Biochemist: The target is an acyltransferase from Actinomycetes, possibly a single domain: MPRDRGDIMRVLRKIMNRLRASARGHHGAKLQPGVTMRGVGTYDLHRGAIIRRQARIHVGSGARLTVMRGAAVGTRNTINVEAGLTLHEGAELSWDVEIMDTDFHDIEYEDGRRHVRSAPISIGRHVLVGARAVILKGVTIGDGAIIAAGAVVTRDVEPGAIVAGNPARPVGRAASWR

The starting minibinder is: MPVLIVTDRQRELMRQMKAVLDGIDLSGYSPEHQEAARIVKEAAVDGDLARVARAGQAFLDAKN

This is the structural model for those sequences.
């Protein structure tokens, strides 16, 4: 049993996070306070998945959000899923990340080429997405990659690459992160 | 929403909440803490998930 007030509060918060998730049918996941989960699409939260404080998530009709074991949506993340989003095992989104797998609008190009409005996003195992990064439609981020804070990712990222900037470009390689 | 059925996992989580609060000497906590704890314990016995969640959060939010 916890012995001081701080320990007691920590234990109670951990139980509440699991109770909140279980009450919504996501047994073994954790939902921190202030999380908004909207839309009529599928939320597939695996055991050990975590949705952190004040994340705002919308999953549209026919779309699926998958958050695998040990993967985390970060504090105040904004996530819009109209095609699909998968966070693979241990993927970590830092605070204020934005993910959009859709342009939200239909676009007619002057040259008549086809506009693909929405395309799924995949975030690989043990990827770290830095604070305030933006991940756009159709991107696959390879395992172990690091997305620098504030990066705008418009293209696929190779496994183990470190990318930065807007648009994000490779700036190095990662051996690991903790 | 269909009839809310409390699962075995939810019952276990409520039981854990009650057990932690049962182990605390609440005499040094504010009246708000003491009232919230009383409600959590009662609601956990009743299997009332909504009341456990509300009162549990009230306990966490209360000031001493």
């Amino acid at each position: 049993m916890p012995r001081d007030r701080g320990d007691i509060m920590r234990v109670l918060r951990k139980i509440m996070n699991r109770l909140r998730a279980s009450a919504r049918g996501h047994h073994g996941a954790k939902l921190q306070p202030g999380v908004t989960m909207r839309g009529v699409g599928t939320y597939d939260l695996h055991r050990g998945a975590i949705i952190r404080r004040q994340a705002r998530i919308h999953v549209g009709s026919g779309a699926r959000l998958t958050v695998m074991r040990g993967a985390a949506v970060g504090t105040r993340n904004t996530i819009n899923v109209e095609a699909g989003l998968t966070l693979h095992e241990g993927a970590e989104l830092s605070w204020d990340v934005e993910i959009m797998d859709t342009d939200f609008h239909d676009i007619e190009y002057e040259d008549g080429r086809r506009h693909v409005r929405s395309a799924p996003i995949s975030i690989g195992r043990h990827v770290l997405v830095g604070a305030r990064a933006v991940i756009l439609k159709g991107v696959t981020i390879g395992d172990g990659a690091i997305i620098a804070a504030g990066a705008v990712v418009t293209r696929d990222v190779e496994p183990g690459a470190i990318v930065a900037g807007n648009p994000a470009r490779p700036v190095g390689r990662a051996a690991s992160w903790r | 929403m269909p009839v809310l059925i409390v699962t075995d996992r939810q019952r276990e989580l409520m039981r854990q909440m009650k057990a932690v609060l049962d182990g605390i000497d609440l005499s040094g906590y504010s009246p708000e803490h003491q009232e919230a704890a009383r409600i959590v314990k009662e609601a956990a016995v009743d299997g009332d998930l909504a009341r456990v969640a509300r009162a549990g959060q009230a306990f966490l939010d209360a000031k001493n």

Structural biologist: All structures and mutation effects here come from computational prediction, not measurement.

Biochemist: Binder L60 rests against target M9, L12, R13 and M16. With L to K at position 60, does the mutant bind more tightly?

Structural biologist: No, predicted binding is weaker, so the starting design remains our reference. The mutant has no reliable placement on the target. Lysine's charge probably suits this largely hydrophobic patch poorly.

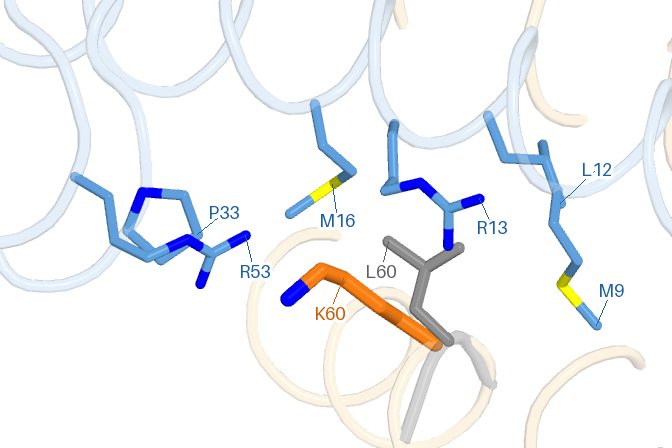
L to K at position 60, overlaid on the earlier pose, with the old side chain gray, the new orange, and target residues including M9, L12, R13 and M16 blue. Throughout, dashed lines are the polar contacts of just the one model drawn; the text goes by what most predictions agree on, which may be fewer bonds.

Biochemist: Binder Q10 touches target S22 and hydrogen-bonds to its backbone. Any benefit from Q to M at position 10?

Structural biologist: Yes, a predicted benefit, making this the reference. Methionine lies against target S22 and A23, and binder M14 now meets target L19. Added packing seems to outweigh the lost hydrogen bond.

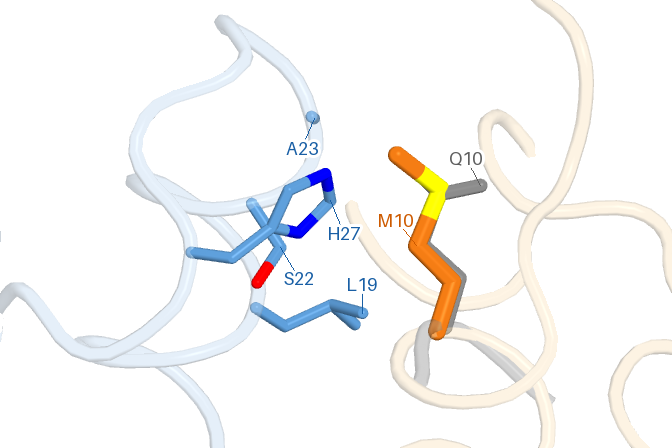
Q to M at position 10, with target L19, S22, A23 and H27.

Biochemist: Binder Q57 hydrogen-bonds to target R20. With Q to N at position 57, is binding stronger or weaker?

Structural biologist: Neither; it's predicted to be about equal, so Q57 stays. The shorter asparagine only grazes target M16 and R20, and binder M17 loses target L12. That hydrogen bond apparently contributes little.

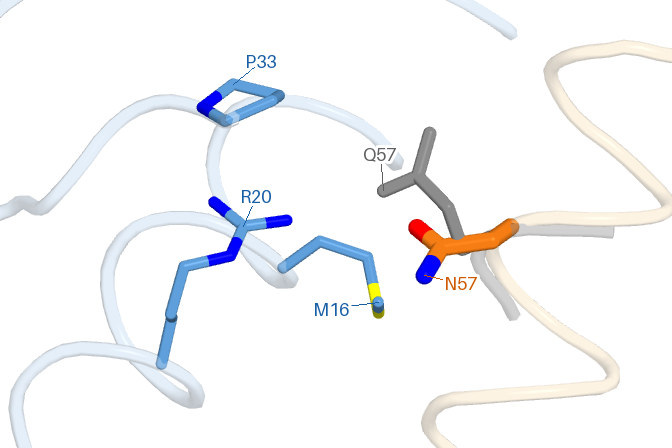
Q to N at position 57, with target M16, R20 and P33.

Biochemist: Binder M10 contacts target S22 and A23. Does M to T at position 10 improve binding, or is it a liability?

Structural biologist: It improves predicted binding and joins the reference. Threonine keeps target S22 but loses A23, and binder M14 loses target L19. The contacts don't explain the gain, though a compact side chain may fit better near the start of the binder's first helix.

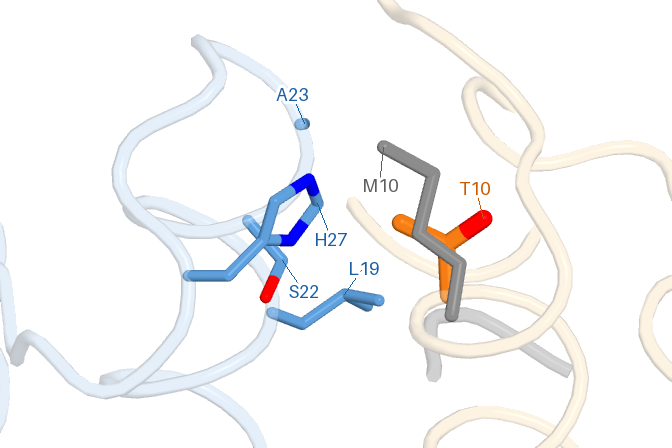
M to T at position 10, with target L19, S22, A23 and H27.

Biochemist: In the binder's third helix, A53 grazes target M16, while R54 has no lasting contact. Does combining A to M at position 53 with R to E at position 54 tighten binding?

Structural biologist: Yes, predicted binding is far tighter, and both enter the reference. M53 nestles against target L19, R20 and A23, while E54 remains unengaged. Binder M14, Q16 and L60 gain packing against target L19, I15 and L12, respectively. Methionine plausibly fills space that alanine leaves empty, but the two mutations' contributions can't be separated.

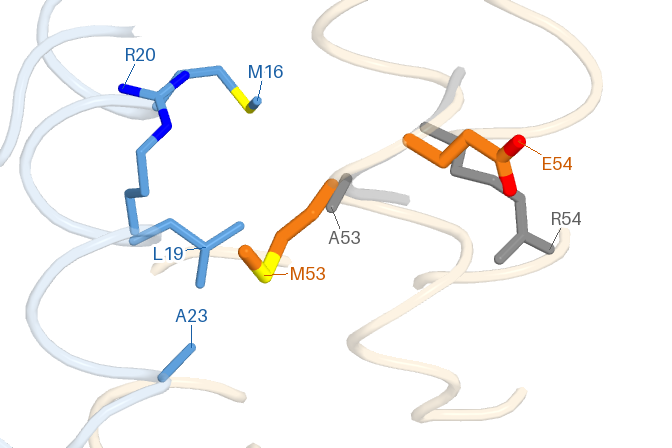
A to M at position 53 and R to E at position 54, with target M16, L19, R20 and A23.

Biochemist: Binder L13 contacts target I15, R18 and L19; binder L49 contacts target L19 and A23. Any benefit from L to V at position 13 plus L to K at position 49?

Structural biologist: None. The pair is a predicted liability and is dropped. V13 loses target I15; K49 loses target L19, though it touches A23 and hydrogen-bonds to its backbone. Binder T10 trades its packing for hydrogen bonds to target S22, binder Q16 bonds to target R18, and binder I5 loses its backbone bond to target A23. The new polar contacts seem not to repay the lost hydrophobic packing, though either mutation could be responsible.

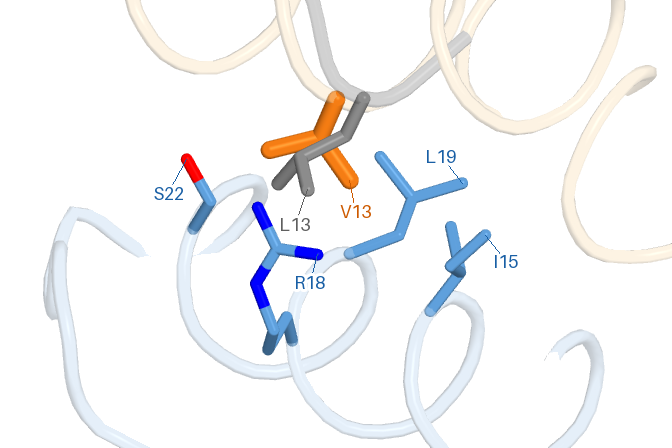
L to V at position 13, with target I15, R18, L19 and S22.

Biochemist: Binder A44, in the second helix, makes no persistent target contact. With A to S at position 44, stronger or weaker?

Structural biologist: About equal in the prediction, so A44 stays. Serine doesn't engage the target either, probably being too distant to matter.

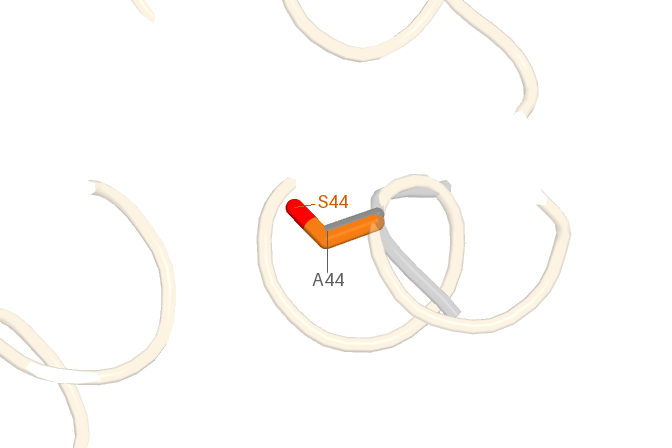
A to S at position 44, with no target residue near enough to draw.

Biochemist: Binder H33, in the same helix, brushes target M9. Does H to Y at position 33 help or hurt?

Structural biologist: Neither; it's computed to be neutral, and H33 stays. Tyrosine leans on target R5 and M9 and hydrogen-bonds to R5, but binder G28 loses its backbone bond to that arginine. The changes may cancel.

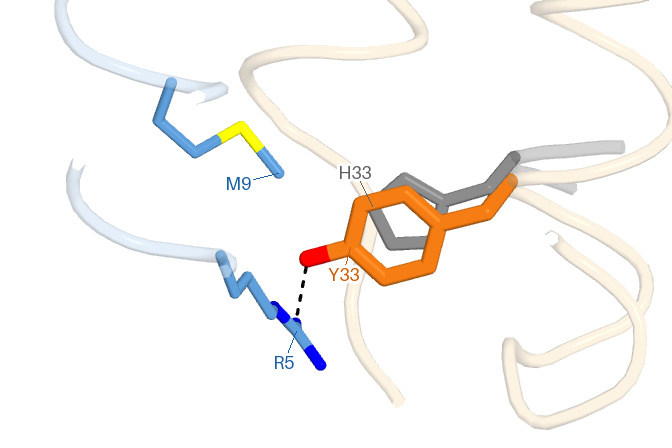
H to Y at position 33, with target R5 and M9.

Biochemist: Binder P2, in a loop, touches target R24, and binder T10 now rests on target L19 and S22. Does P to E at position 2 with T to S at position 10 give tighter binding?

Structural biologist: No, modelled binding is weaker, and neither is kept. E2 still touches target R24 and adds a salt bridge, but S10 only skims target L19 and S22. Losing threonine's methyl group or proline's rigidity could account for it.

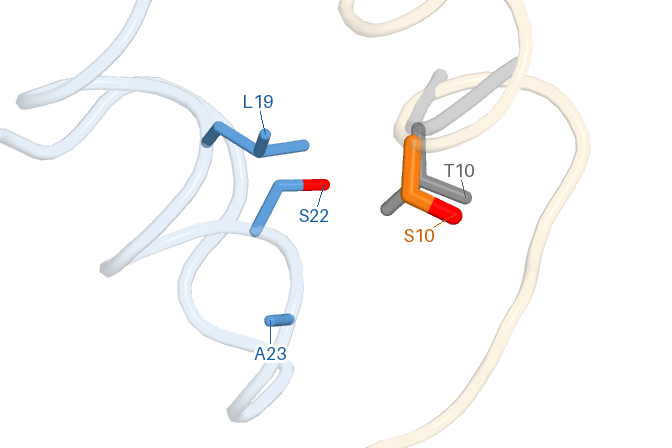
T to S at position 10, with target L19, S22 and A23.

Biochemist: Binder loop residue T7 contacts target H27, and binder M53 spans target L19, R20 and A23. Any benefit from T to S at position 7 with M to V at position 53?

Structural biologist: None; they're a predicted liability, so the reference stands. S7 hardly reaches target H27, and V53 retains only target L19. Binder I5 loses its backbone bond, and binder R9 and T10 lose target H27 and L19, respectively. Binder L49 gains target S22, while R9 approaches the similarly charged target R47. The smaller side chains probably loosen the fit, though their separate effects are unknown.

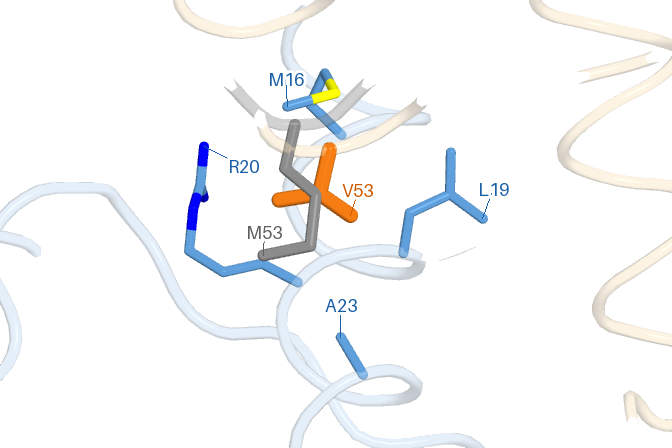
M to V at position 53, with target M16, L19, R20 and A23.

Biochemist: In the binder's first helix, T10 contacts target L19 and S22, and V20 contacts target M1 and L12. With T to S at position 10 and V to I at position 20, stronger or weaker?

Structural biologist: Far weaker, by prediction, and both are discarded. S10 exchanges packing for a hydrogen bond to target S22. I20 meets target V11 and L12, and binder Q16 loses target I15. Extra bulk at position 20 may shift the helices, but serine could share the blame.

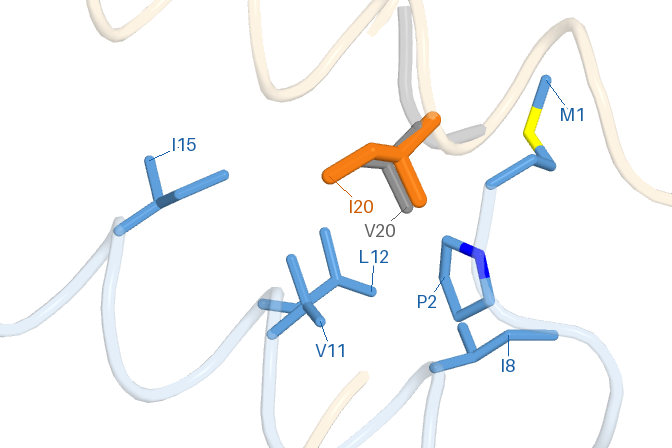
V to I at position 20, with target residues including M1, V11, L12 and I15.

Biochemist: The binder's own M1 has no stable target contact. Is M to H at position 1 an improvement or a liability?

Structural biologist: It's predicted to be neutral, so methionine stays. Histidine finds no lasting partner either, suggesting this terminal position matters little.

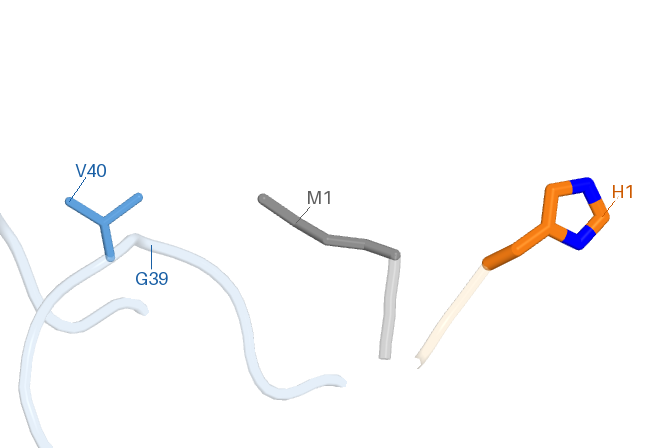
M to H at position 1, with target G39 and V40.

Biochemist: Binder loop residue I5 forms a backbone-to-backbone hydrogen bond with target A23. Does I to L at position 5 tighten binding?

Structural biologist: No, predicted binding is essentially unchanged, and I5 remains. Leucine preserves the bond, presumably because it involves no side-chain atoms.

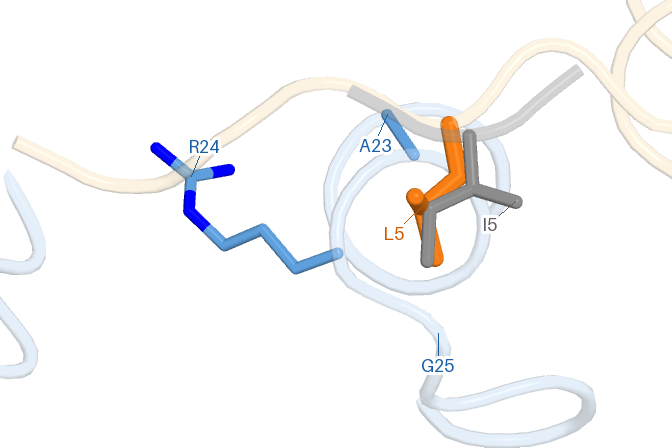
I to L at position 5, with target A23, R24 and G25.

Biochemist: Binder L21 lightly touches target L12. Any benefit from L to A at position 21?

Structural biologist: No predicted benefit, no harm; L21 stays. Alanine has no consistent contact, and binder M14 loses target L19. Both contacts look peripheral.

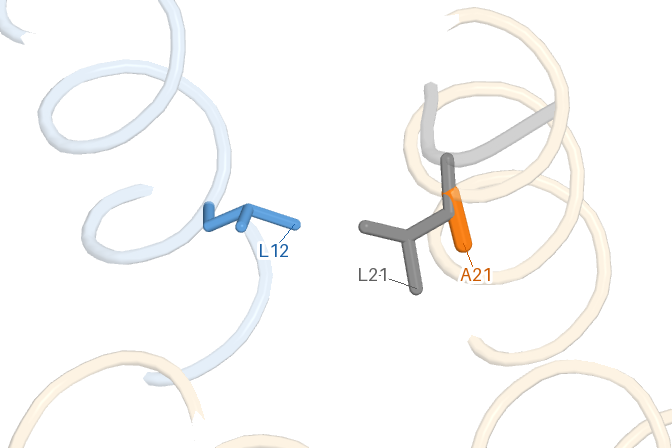
L to A at position 21, with target L12.

Biochemist: Binder R9 lies against target H27, near the positive charge of target R18. With R to E at position 9, stronger or weaker?

Structural biologist: Neither; computed binding is about equal, so R9 stays. Glutamate forms salt bridges with target R18 and R47, keeps touching H27, and hydrogen-bonds to it and to the target's G28 backbone. These attractive contacts don't explain the tie; the cost of shedding water may offset them.

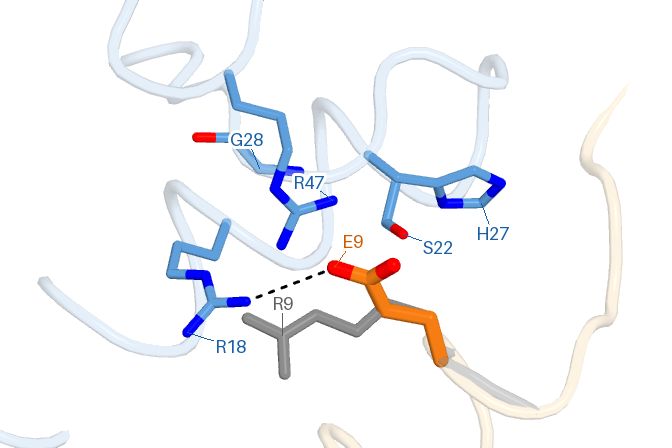
R to E at position 9, with target R18, S22, H27, G28 and R47.

Biochemist: Binder V20 sits against target M1 and L12. Does V to W at position 20 improve binding, or is it a liability?

Structural biologist: It's a large predicted liability, so V20 stays. Tryptophan reaches target P2, I8, V11 and L12, but binder L13 and Q16 both lose target I15. The bulky ring probably wedges the helices apart, which would also fit the isoleucine mutant.

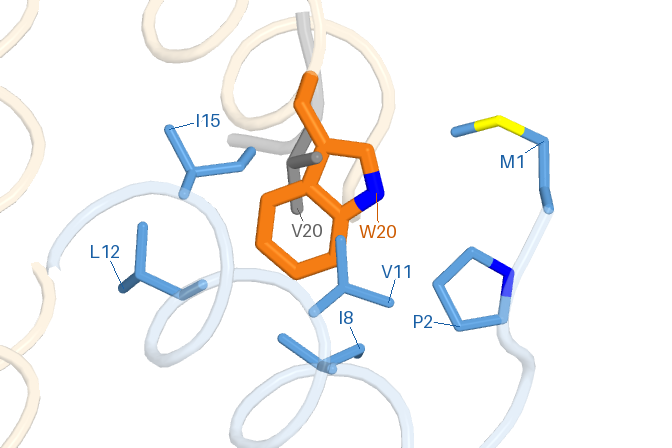
V to W at position 20, with target M1, P2, I8, V11, L12 and I15.

Biochemist: Which design comes out best overall?

Structural biologist: The one carrying Q to T at position 10, A to M at position 53 and R to E at position 54. It has a confidently modelled interface and far better predicted binding than the start: MPVLIVTDRTRELMRQMKAVLDGIDLSGYSPEHQEAARIVKEAAVDGDLARVMEAGQAFLDAKN

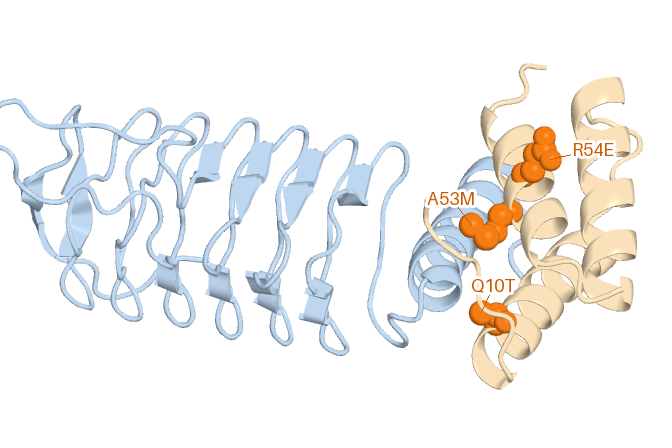
The final complex, with the target pale blue, the binder pale orange and side chains that differ from the start as orange spheres.

Biochemist: What does this target want from a binder?

Structural biologist: The predictions favor hydrophobic coverage of the target's helical face, along M9, L12, I15, M16, L19 and A23. Binder L13, M17, V20, L49, M53, F59 and L60 supply it, though M17 and F59 are untested. Single mutations support threonine at 10, compact valine at 20 and nonpolar leucine at 60. Paired mutations suggest, less certainly, long methionine at 53 and leucines at 13 and 49.

Extra hydrogen bonds and salt bridges around the rim bring no predicted gain. The predictions argue against putting charge into the hydrophobic face, shortening the side chains that cover target I15 and L19, and adding bulk at binder position 20.